User: The target is a transcriptional regulator of the AlpA family from Sutterellaceae, possibly just one domain of it: MLKEKMMSNERISGVQAVRLIPAKTVARILNINVRTVWKFMQNKPNFPQPLKRFPRYTRWNEADILNWRDTPQI
The starting binder is an antibody Fv, a heavy-chain and a light-chain variable domain: VH: EVQLVESGGGLVQPGGSLRLSCAASGFTVDDYYMSWVRQAPGKGLEWVSLISKGSDDTYYADSVKGRFTISRDNSKNTLYLQMNSLRAEDTAVYYCARERDERDPSSREVWGQGTLVTVSS VL: DIQMTQSPSSLSASVGDRVTITCQASQDISDDLNWYQQKPGKAPKLLIYDADSLETGVPSRFSGSGSGTDFTFTISSLQPEDIATYYCQQSRSVPWTFGQGTKVEIK

This is the structural model for those sequences.
Amino acid sequence: MLKEKMMSNERISGVQAVRLIPAKTVARILNINVRTVWKFMQNKPNFPQPLKRFPRYTRWNEADILNWRDTPQI
Amino acid sequence: EVQLVESGGGLVQPGGSLRLSCAASGFTVDDYYMSWVRQAPGKGLEWVSLISKGSDDTYYADSVKGRFTISRDNSKNTLYLQMNSLRAEDTAVYYCARERDERDPSSREVWGQGTLVTVSS
Amino acid sequence: DIQMTQSPSSLSASVGDRVTITCQASQDISDDLNWYQQKPGKAPKLLIYDADSLETGVPSRFSGSGSGTDFTFTISSLQPEDIATYYCQQSRSVPWTFGQGTKVEIK
């Protein structure tokens, strides 16, 4: 009961539906070109890192990108 | 010119083994994710296996897991699919493919023309 | 595994017609959908990746749209060389699965 309620609450209240986006969409959200997305991934401090569980395809959590965009950067 | 040529298909009895080869030219196989996809006669496409670039991480469809092994030989620039414990439902044209490189906009997905494997008693 | 359902299974249309094929995923796959063309006796050819991106060298009459579970592939003006079977494929999770295919014929 409690465990099931906690898991249900996390899915409803604490977790956005996870939208995973490719580098092209990251570039569009940040208004930069795609090459810069790859550079940011490798070199920019605190840039959101892609999910590691997807072989072949590089995908970001859209929410992480939106939050990074809307947070003041150094 | 980027090219993939499959070979090694043929007629084999159920329970038998066969090794498919995919010779690559115009690029280095170790620089790309490489895959096998099959198509039973008159049927749709079924992804079979993937091997990572730069490492030997491998992935398989559930239907072939434990029976098929993807590998490559970088000295021959060739991808392989070892098929063991073959079943009638493995009868298909087998294609090898070079996956698109997401970081290189000039790269494109490339397929061979396929090799037929027939598993029949 | 993620199941992909295409509609229709086949269609017949005239040259110049707008052709629409749909693909439905059994769960949310965001934009992780590809479209392939396969002509008789030939290997498949990637047309669209990431739901709406054209592969290099693919004519602009081909387009894709959708996100989540419902996706659409469109040929804006059907040409004789577009006779083929078209497949959607999800690229969200292994095993990558294809739809059953849609055969497109002229007339």
Where does the antibody sit?

Advisor: First, a caution: structures and outcomes here are all computed by a structural model, not measured, so take them as likely but unverified. Residues are numbered sequentially along each chain.

The site is rich in positive charge. It combines target loops, Val18 to Pro22 and Phe54 to Arg59, with helix residues Lys24, Thr25, Arg28, Trp38 and Met41. In the starting model, the heavy-chain covers target Arg56, Tyr57, Thr58 and Trp38. Its Glu99 forms a salt bridge with target Arg56, and its Glu102 hydrogen-bonds to target Thr58 and forms a salt bridge with target Arg59. The light-chain lies along target Arg19, Leu20, Pro22, Lys24 and Arg59, with Asp31, Asp32 and Asp50 facing arginines.

User: Round one, in CDR-L2. Can you tell me whether asparagine in place of light-chain Asp50 improves or worsens binding to the target?

Advisor: It is predicted to worsen it, so the incumbent stays. Asp50 touches target Pro22 and forms a salt bridge with target Arg59. Asparagine is similar in size but uncharged, so losing that ion pair is a plausible reason. The model doesn't place the new side chain reliably.

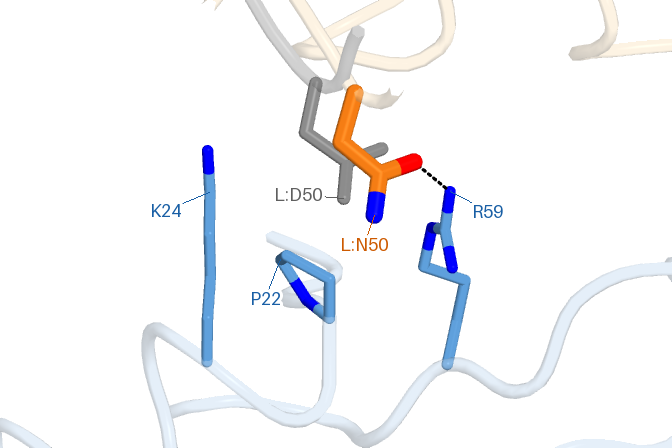
Asparagine in place of light-chain Asp50, with the old side chain in gray, the new one in orange, and target Pro22, Lys24 and Arg59 in blue. Here and below, any dashes link polar atoms that lie close in one sampled model; the discussion ignores those that don't recur across predictions.

User: Round two moves to CDR-H3. Rank isoleucine in place of heavy-chain Arg103 against the incumbent: which binds the target more strongly?

Advisor: The incumbent, by prediction, and it is kept. Arg103 lies against target Trp38. Isoleucine is shorter and has no charge, so it probably can't replace a long, cationic side chain beside that aromatic ring. Its own position is uncertain in the model.

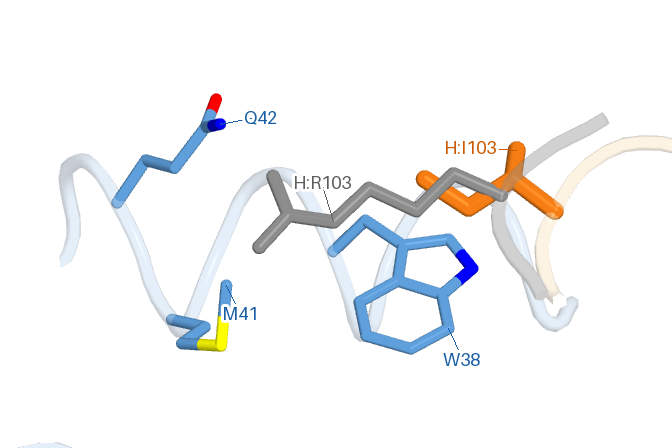
Isoleucine in place of heavy-chain Arg103, near target Trp38, Met41 and Gln42.

User: Round three, in CDR-L3. Were the binder to carry glycine in place of light-chain Trp96, how would it fare against the target relative to the incumbent?

Advisor: Likely on par, so the incumbent is unchanged. Trp96 rests on target Arg56 and Tyr57, while glycine has no side chain to reach them. Elsewhere, heavy-chain Tyr33 gains contact with target Pro55 and Leu50 with target Arg56, but heavy-chain Arg100 loses its backbone hydrogen bond to target Arg56. Perhaps these shifts offset one another; the contacts alone don't settle it.

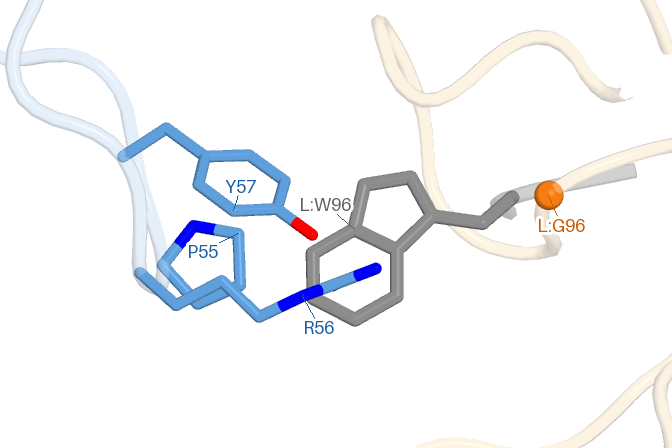
Glycine in place of light-chain Trp96, near target Pro55, Arg56 and Tyr57.

User: Round four pairs two mutations: tryptophan in place of heavy-chain Tyr33, in CDR-H1, and asparagine in place of light-chain Asp50. Would you expect them to loosen this binder's hold on the target?

Advisor: Yes, the predicted hold loosens, and the incumbent stays. Tyr33 touches target Arg56, and Asp50 pairs with target Arg59. Neither replacement is placed with confidence. The asparagine again gives up a negative charge and was predicted to be harmful alone, so this round says little about the tryptophan.

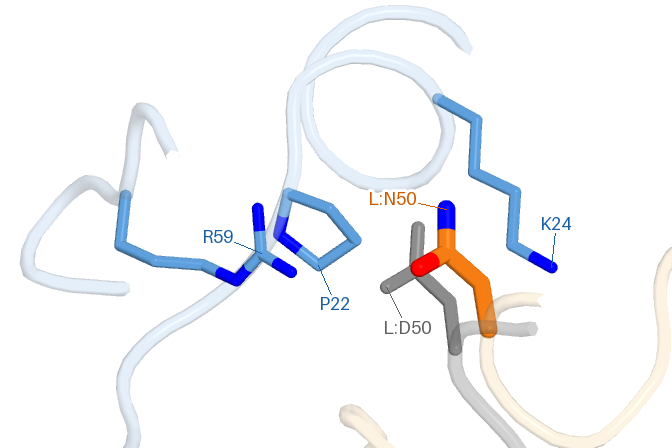
Asparagine in place of light-chain Asp50, near target Pro22, Lys24 and Arg59.

User: Round five: glycine in place of heavy-chain Arg103 and tyrosine in place of light-chain Ser30, in CDR-L1. Hypothetically, would the pair make this binder worse at binding the target or better?

Advisor: Much worse, by prediction, so neither is adopted. Glycine removes the side chain that met target Trp38. Ser30 is small, and its side chain hydrogen-bonds to the backbone of target Leu20; tyrosine is far bulkier and may not fit there. The model trusts neither new placement, and the two effects can't be separated.

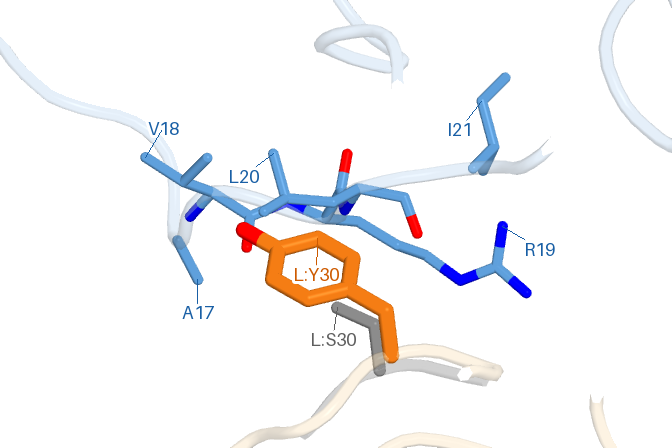
Tyrosine in place of light-chain Ser30, laid onto the earlier design's pose, near target Ala17, Val18, Arg19, Leu20 and Ile21.

User: Round six, briefly: isoleucine in place of heavy-chain Arg100, leucine in place of heavy-chain Glu102 and leucine in place of light-chain Ser53, and binding?

Advisor: Strongly impaired, by prediction; the incumbent remains. Glu102 makes the richest set of contacts: target Trp38, Tyr57 and Thr58, plus the salt bridge with target Arg59. Leucine can neither hydrogen-bond through its side chain nor carry charge, a likely contributor. Arg100 gave a backbone hydrogen bond to target Arg56, and Ser53 a hydrogen bond to target Lys24. With three changes and no reliable pose, the blame can't be divided.

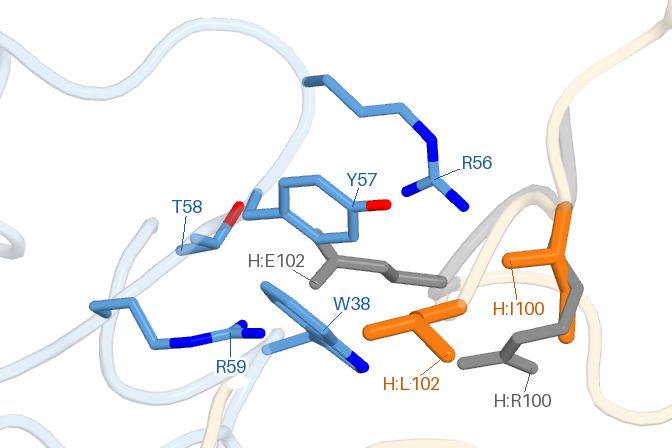
Leucine in place of heavy-chain Glu102 and isoleucine in place of heavy-chain Arg100, laid onto the earlier design's pose, near target Trp38, Arg56, Tyr57, Thr58 and Arg59.

User: Round seven, in CDR-L3. Can you tell me whether isoleucine in place of light-chain Ser91 improves or worsens binding to the target?

Advisor: Neither; it is predicted to be neutral, and the incumbent stays. Serine touches target Tyr57, and so does the larger, greasier isoleucine. Keeping that contact may be why little changes. Light-chain Asp50 also gains a backbone hydrogen bond to target Lys24, with no clear benefit.

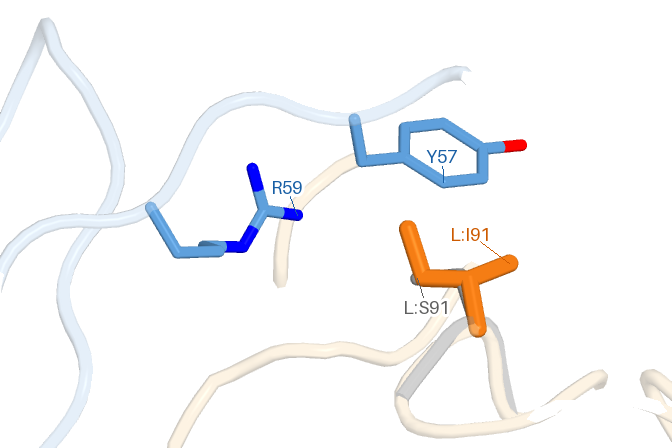
Isoleucine in place of light-chain Ser91, with the old binder laid onto the new pose, near target Tyr57 and Arg59.

User: Round eight: proline in place of heavy-chain Glu102, phenylalanine in place of light-chain Asn34 and glycine in place of light-chain Ser53. Rank this variant against the incumbent: which binds the target more strongly?

Advisor: The incumbent, by a wide predicted margin. Proline has none of the charge or side-chain hydrogen bonding that Glu102 offers target Thr58 and Arg59, which probably hurts. Asn34 only grazes target Tyr57, and glycine cannot repeat Ser53's hydrogen bond to target Lys24. All three new residues are poorly resolved in the model, so their shares remain unknown.

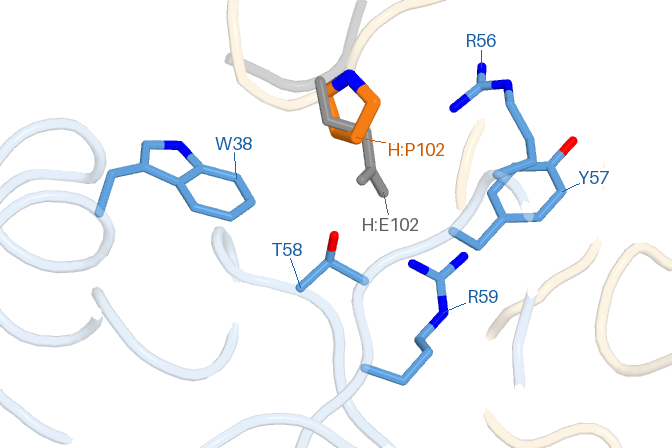
Proline in place of heavy-chain Glu102, laid onto the earlier design's pose, near target Trp38, Arg56, Tyr57, Thr58 and Arg59.

User: Round nine: tryptophan in place of heavy-chain Tyr33, aspartate in place of heavy-chain Glu99 and tyrosine in place of light-chain Ser53. Were the binder to carry all three, how would it fare against the target relative to the incumbent?

Advisor: Likely better, so this triple variant becomes the incumbent. Trp33 now spans target Pro55 and Arg56, where tyrosine met only Arg56. Asp99 keeps the salt bridge with target Arg56. Tyr53 touches target Lys24 and Arg28 and hydrogen-bonds to target Thr25 and Arg28. The larger aromatic surfaces may help, but the three contributions are not separated. Some contacts go, including that of heavy-chain Tyr59 with target Pro55.

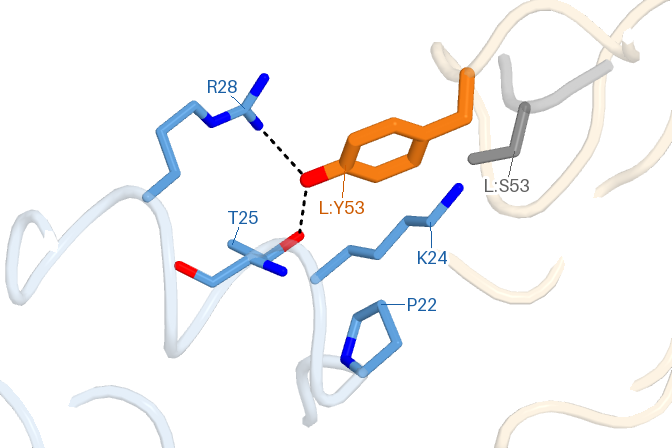
Tyrosine in place of light-chain Ser53, near target Pro22, Lys24, Thr25 and Arg28.

User: Round ten, from that incumbent: tyrosine in place of heavy-chain Trp33, glycine in place of light-chain Asp31 and asparagine in place of light-chain Asp32. Would you expect these to loosen this binder's hold on the target?

Advisor: Yes, severely, by prediction; the incumbent is kept. Asp31 pairs with target Arg19 and Asp32 with target Arg59. Glycine and asparagine are both uncharged, so two salt bridges are forfeited, a likely part of the loss. Returning to Tyr33 may also matter, but no replacement has a dependable pose and nothing isolates it.

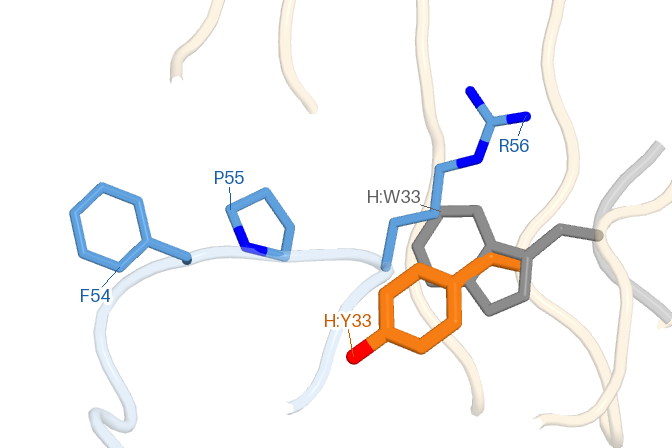
Tyrosine in place of heavy-chain Trp33, near target Phe54, Pro55 and Arg56.

User: Round eleven, in CDR-L3. Hypothetically, would glutamate in place of light-chain Val94 make this binder worse at binding the target or better?

Advisor: Better, by prediction, and the glutamate is carried forward. This is curious, because Val94 touched target Phe54 and Glu94 makes no lasting contact. Light-chain Arg92 now meets target Phe54, while heavy-chain Asp99 and light-chain Trp96 lose some contact with target Arg56. A negative charge facing a largely positive site may help at a distance, but the contacts don't prove it.

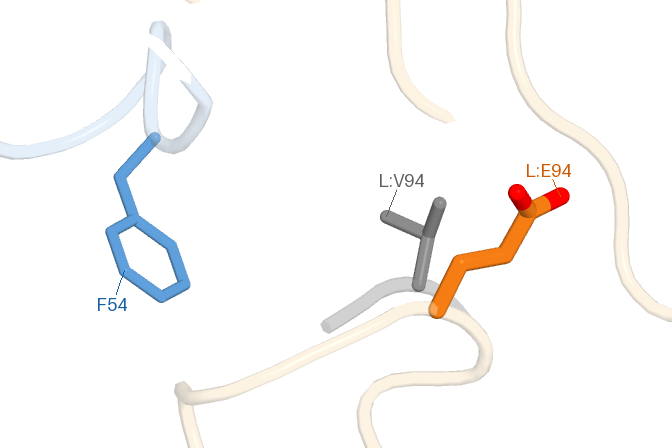
Glutamate in place of light-chain Val94, near target Phe54.

User: Round twelve, briefly: glycine in place of light-chain Ser30 and alanine in place of light-chain Asp52, in CDR-L2, and binding?

Advisor: Impaired, by prediction, so the incumbent stays. Glycine loses the side-chain hydrogen bond from Ser30 to the backbone of target Leu20, and alanine loses the salt bridge between Asp52 and target Arg28. Missing polar contacts are a reasonable explanation, though the pair doesn't reveal which matters more.

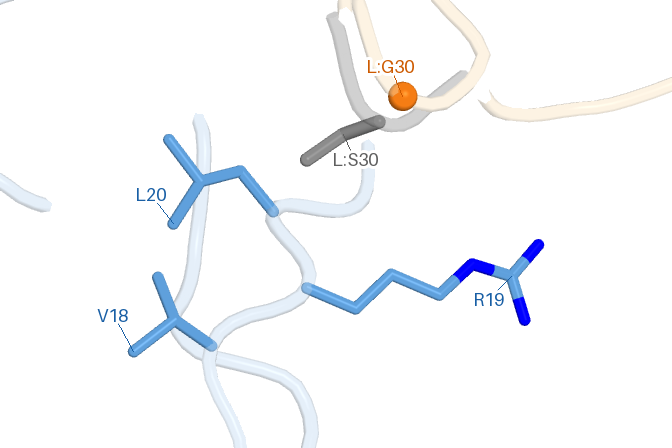
Glycine in place of light-chain Ser30, near target Val18, Arg19 and Leu20.

User: Round thirteen: glutamate in place of heavy-chain Asp57, in CDR-H2, and glutamate in place of light-chain Asp28, in CDR-L1. Can you tell me whether they improve or worsen binding to the target?

Advisor: They are predicted to improve it, and both join the incumbent. Each keeps its negative charge on a slightly longer side chain, yet neither glutamate holds a contact with the target. Gains appear elsewhere: heavy-chain Asp99 touches target Tyr57, light-chain Asp32 touches target Arg59 and light-chain Arg92 touches target Leu20. Why the mutations would cause this is unclear, as is which one matters.

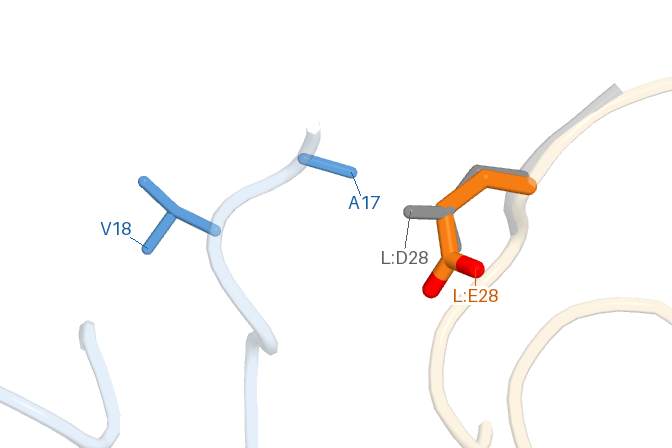
Glutamate in place of light-chain Asp28, near target Ala17 and Val18.

User: Round fourteen: glycine in place of light-chain Asp52 and alanine in place of light-chain Pro95. Rank this variant against the incumbent: which binds the target more strongly?

Advisor: Neither; they are predicted to be equivalent, and the incumbent is retained. Glycine gives up Asp52's salt bridge with target Arg28, while position 95 has no lasting contact before or after. Heavy-chain Ser35 gains a hydrogen bond to target Arg56, which may compensate. The Asp52 salt bridge therefore looks less than essential.

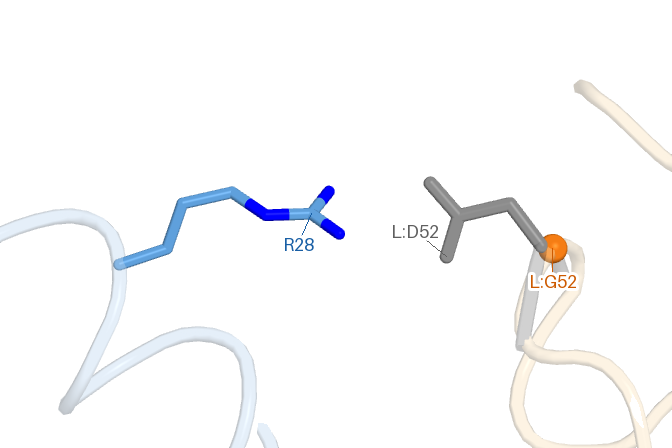
Glycine in place of light-chain Asp52, near target Arg28.

User: Round fifteen returns to CDR-H3. Were the binder to carry valine in place of heavy-chain Glu102, how would it fare against the target relative to the incumbent?

Advisor: Likely far worse, so the incumbent stays. This change stands alone, so the predicted loss belongs to this position. Glu102 touches target Trp38 and hydrogen-bonds to both the backbone and side chain of target Thr58. Valine's side chain cannot hydrogen-bond, which probably explains much of the drop, though its pose is unreliable.

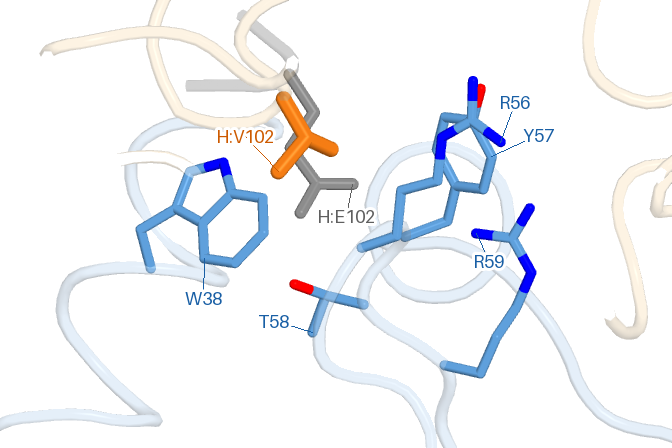
Valine in place of heavy-chain Glu102, laid onto the earlier design's pose, near target Trp38, Arg56, Tyr57, Thr58 and Arg59.

User: Round sixteen: alanine in place of heavy-chain Asp99, glutamine in place of heavy-chain Glu102 and proline in place of light-chain Ser30. Would you expect these to loosen this binder's hold on the target?

Advisor: Yes, by a large predicted margin, and none is adopted. Alanine cannot form Asp99's salt bridge with target Arg56. Glutamine can still hydrogen-bond but lacks glutamate's charge, and proline lacks the hydroxyl of Ser30. Lost charge and polarity are plausible causes, but the poses are untrustworthy and the three effects are entangled.

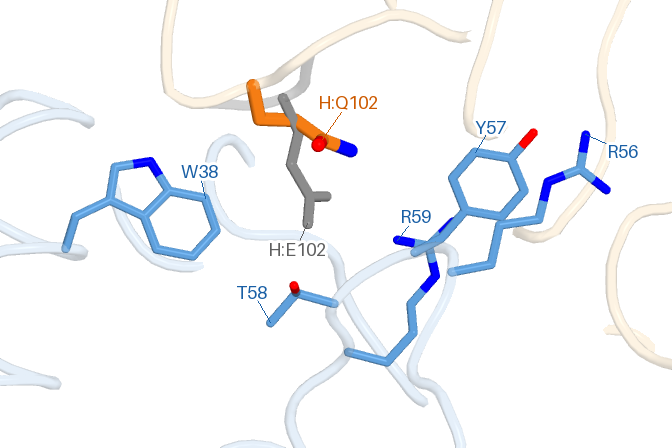
Glutamine in place of heavy-chain Glu102, laid onto the earlier design's pose, near target Trp38, Arg56, Tyr57, Thr58 and Arg59.

User: Round seventeen: valine in place of heavy-chain Glu102, tyrosine in place of heavy-chain Arg103 and proline in place of light-chain Glu28. Hypothetically, would these make this binder worse at binding the target or better?

Advisor: Far worse, by prediction; the incumbent holds. Valine at 102 was already predicted to be very damaging alone, so it may account for much of this. Tyrosine is aromatic but lacks the positive charge Arg103 places against target Trp38. Glu28 had no lasting contact to lose. The added effects of the last two can't be read from this round.

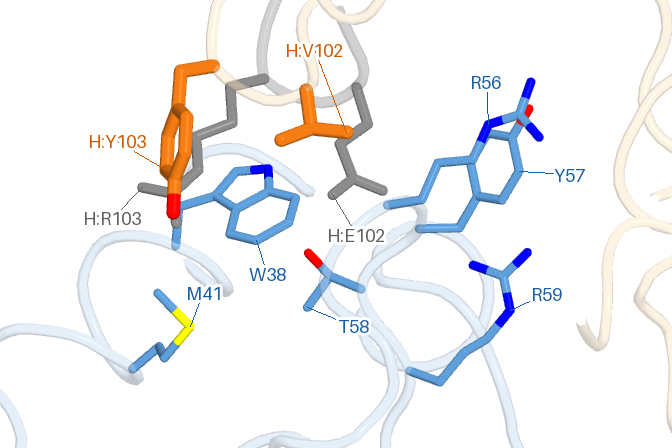
Valine in place of heavy-chain Glu102 and tyrosine in place of heavy-chain Arg103, laid onto the earlier design's pose, near target Trp38, Met41, Arg56, Tyr57, Thr58 and Arg59.

User: Round eighteen, briefly: threonine in place of light-chain Tyr53, and binding?

Advisor: No predicted effect, so the incumbent keeps its tyrosine. That is surprising, because Tyr53 has many contacts with target Lys24, Thr25 and Arg28, while the smaller threonine only brushes Lys24. Light-chain Tyr49 also loses its hydrogen bond to target Lys24. The contacts don't explain the tie, but they do warn against assuming that a longer contact list means a better predicted result.

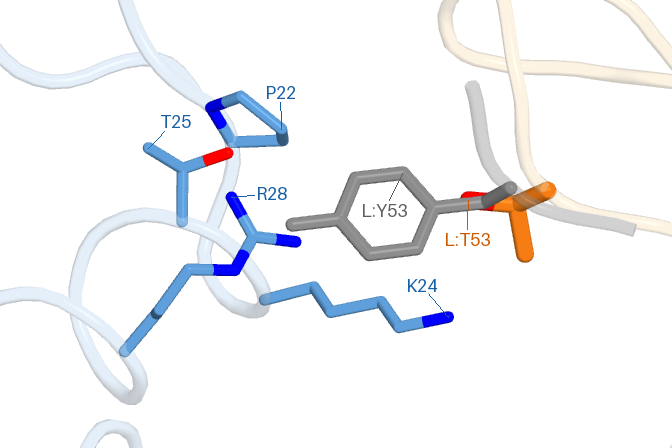
Threonine in place of light-chain Tyr53, near target Pro22, Lys24, Thr25 and Arg28.

User: Which design stands at the end?

Advisor: The incumbent from round thirteen, predicted to bind far better than the start. It carries heavy-chain Trp33, Glu57 and Asp99, and light-chain Glu28, Tyr53 and Glu94.
Final design: VH: EVQLVESGGGLVQPGGSLRLSCAASGFTVDDYWMSWVRQAPGKGLEWVSLISKGSDETYYADSVKGRFTISRDNSKNTLYLQMNSLRAEDTAVYYCARDRDERDPSSREVWGQGTLVTVSS VL: DIQMTQSPSSLSASVGDRVTITCQASQEISDDLNWYQQKPGKAPKLLIYDADYLETGVPSRFSGSGSGTDFTFTISSLQPEDIATYYCQQSRSEPWTFGQGTKVEIK

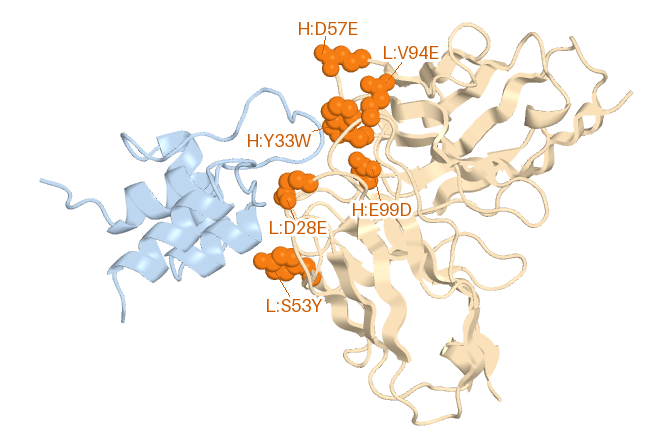
The whole final complex, with the target in pale blue, the binder in pale orange, and the side chains that differ from the start as orange spheres.

User: So what does this target want from a binder?

Advisor: Above all, the predictions favor negative charge placed against its arginines and lysine. Heavy-chain Glu102 is the clearest anchor: keep an acidic, hydrogen-bonding side chain facing target Thr58 and Trp38. Valine alone was predicted to be very harmful, and every combination replacing Glu102 also fared far worse. Light-chain Asp50 should stay acidic, since asparagine alone was unfavorable. Acids at heavy-chain 99 and light-chain 31 and 32 look valuable too, though their losses were only seen in combinations.

Beside target Trp38, keep heavy-chain Arg103, which isoleucine could not replace. At light-chain 30, a small hydroxyl side chain such as serine is the safer choice; tyrosine, glycine and proline all appeared in weaker variants, but never alone. At heavy-chain 33, tryptophan is promising but unproven by itself.

Other positions look more forgiving. Light-chain 91 and 96 tolerated large changes in size, and light-chain 53 accepted threonine for tyrosine. Light-chain Asp52 is ambiguous: replacing it was neutral in one pair and unfavorable in another. Light-chain Glu94 is favored even without direct contact. What to avoid is swapping the key charged residues for greasy or neutral ones, or judging a mutation by its contact list alone.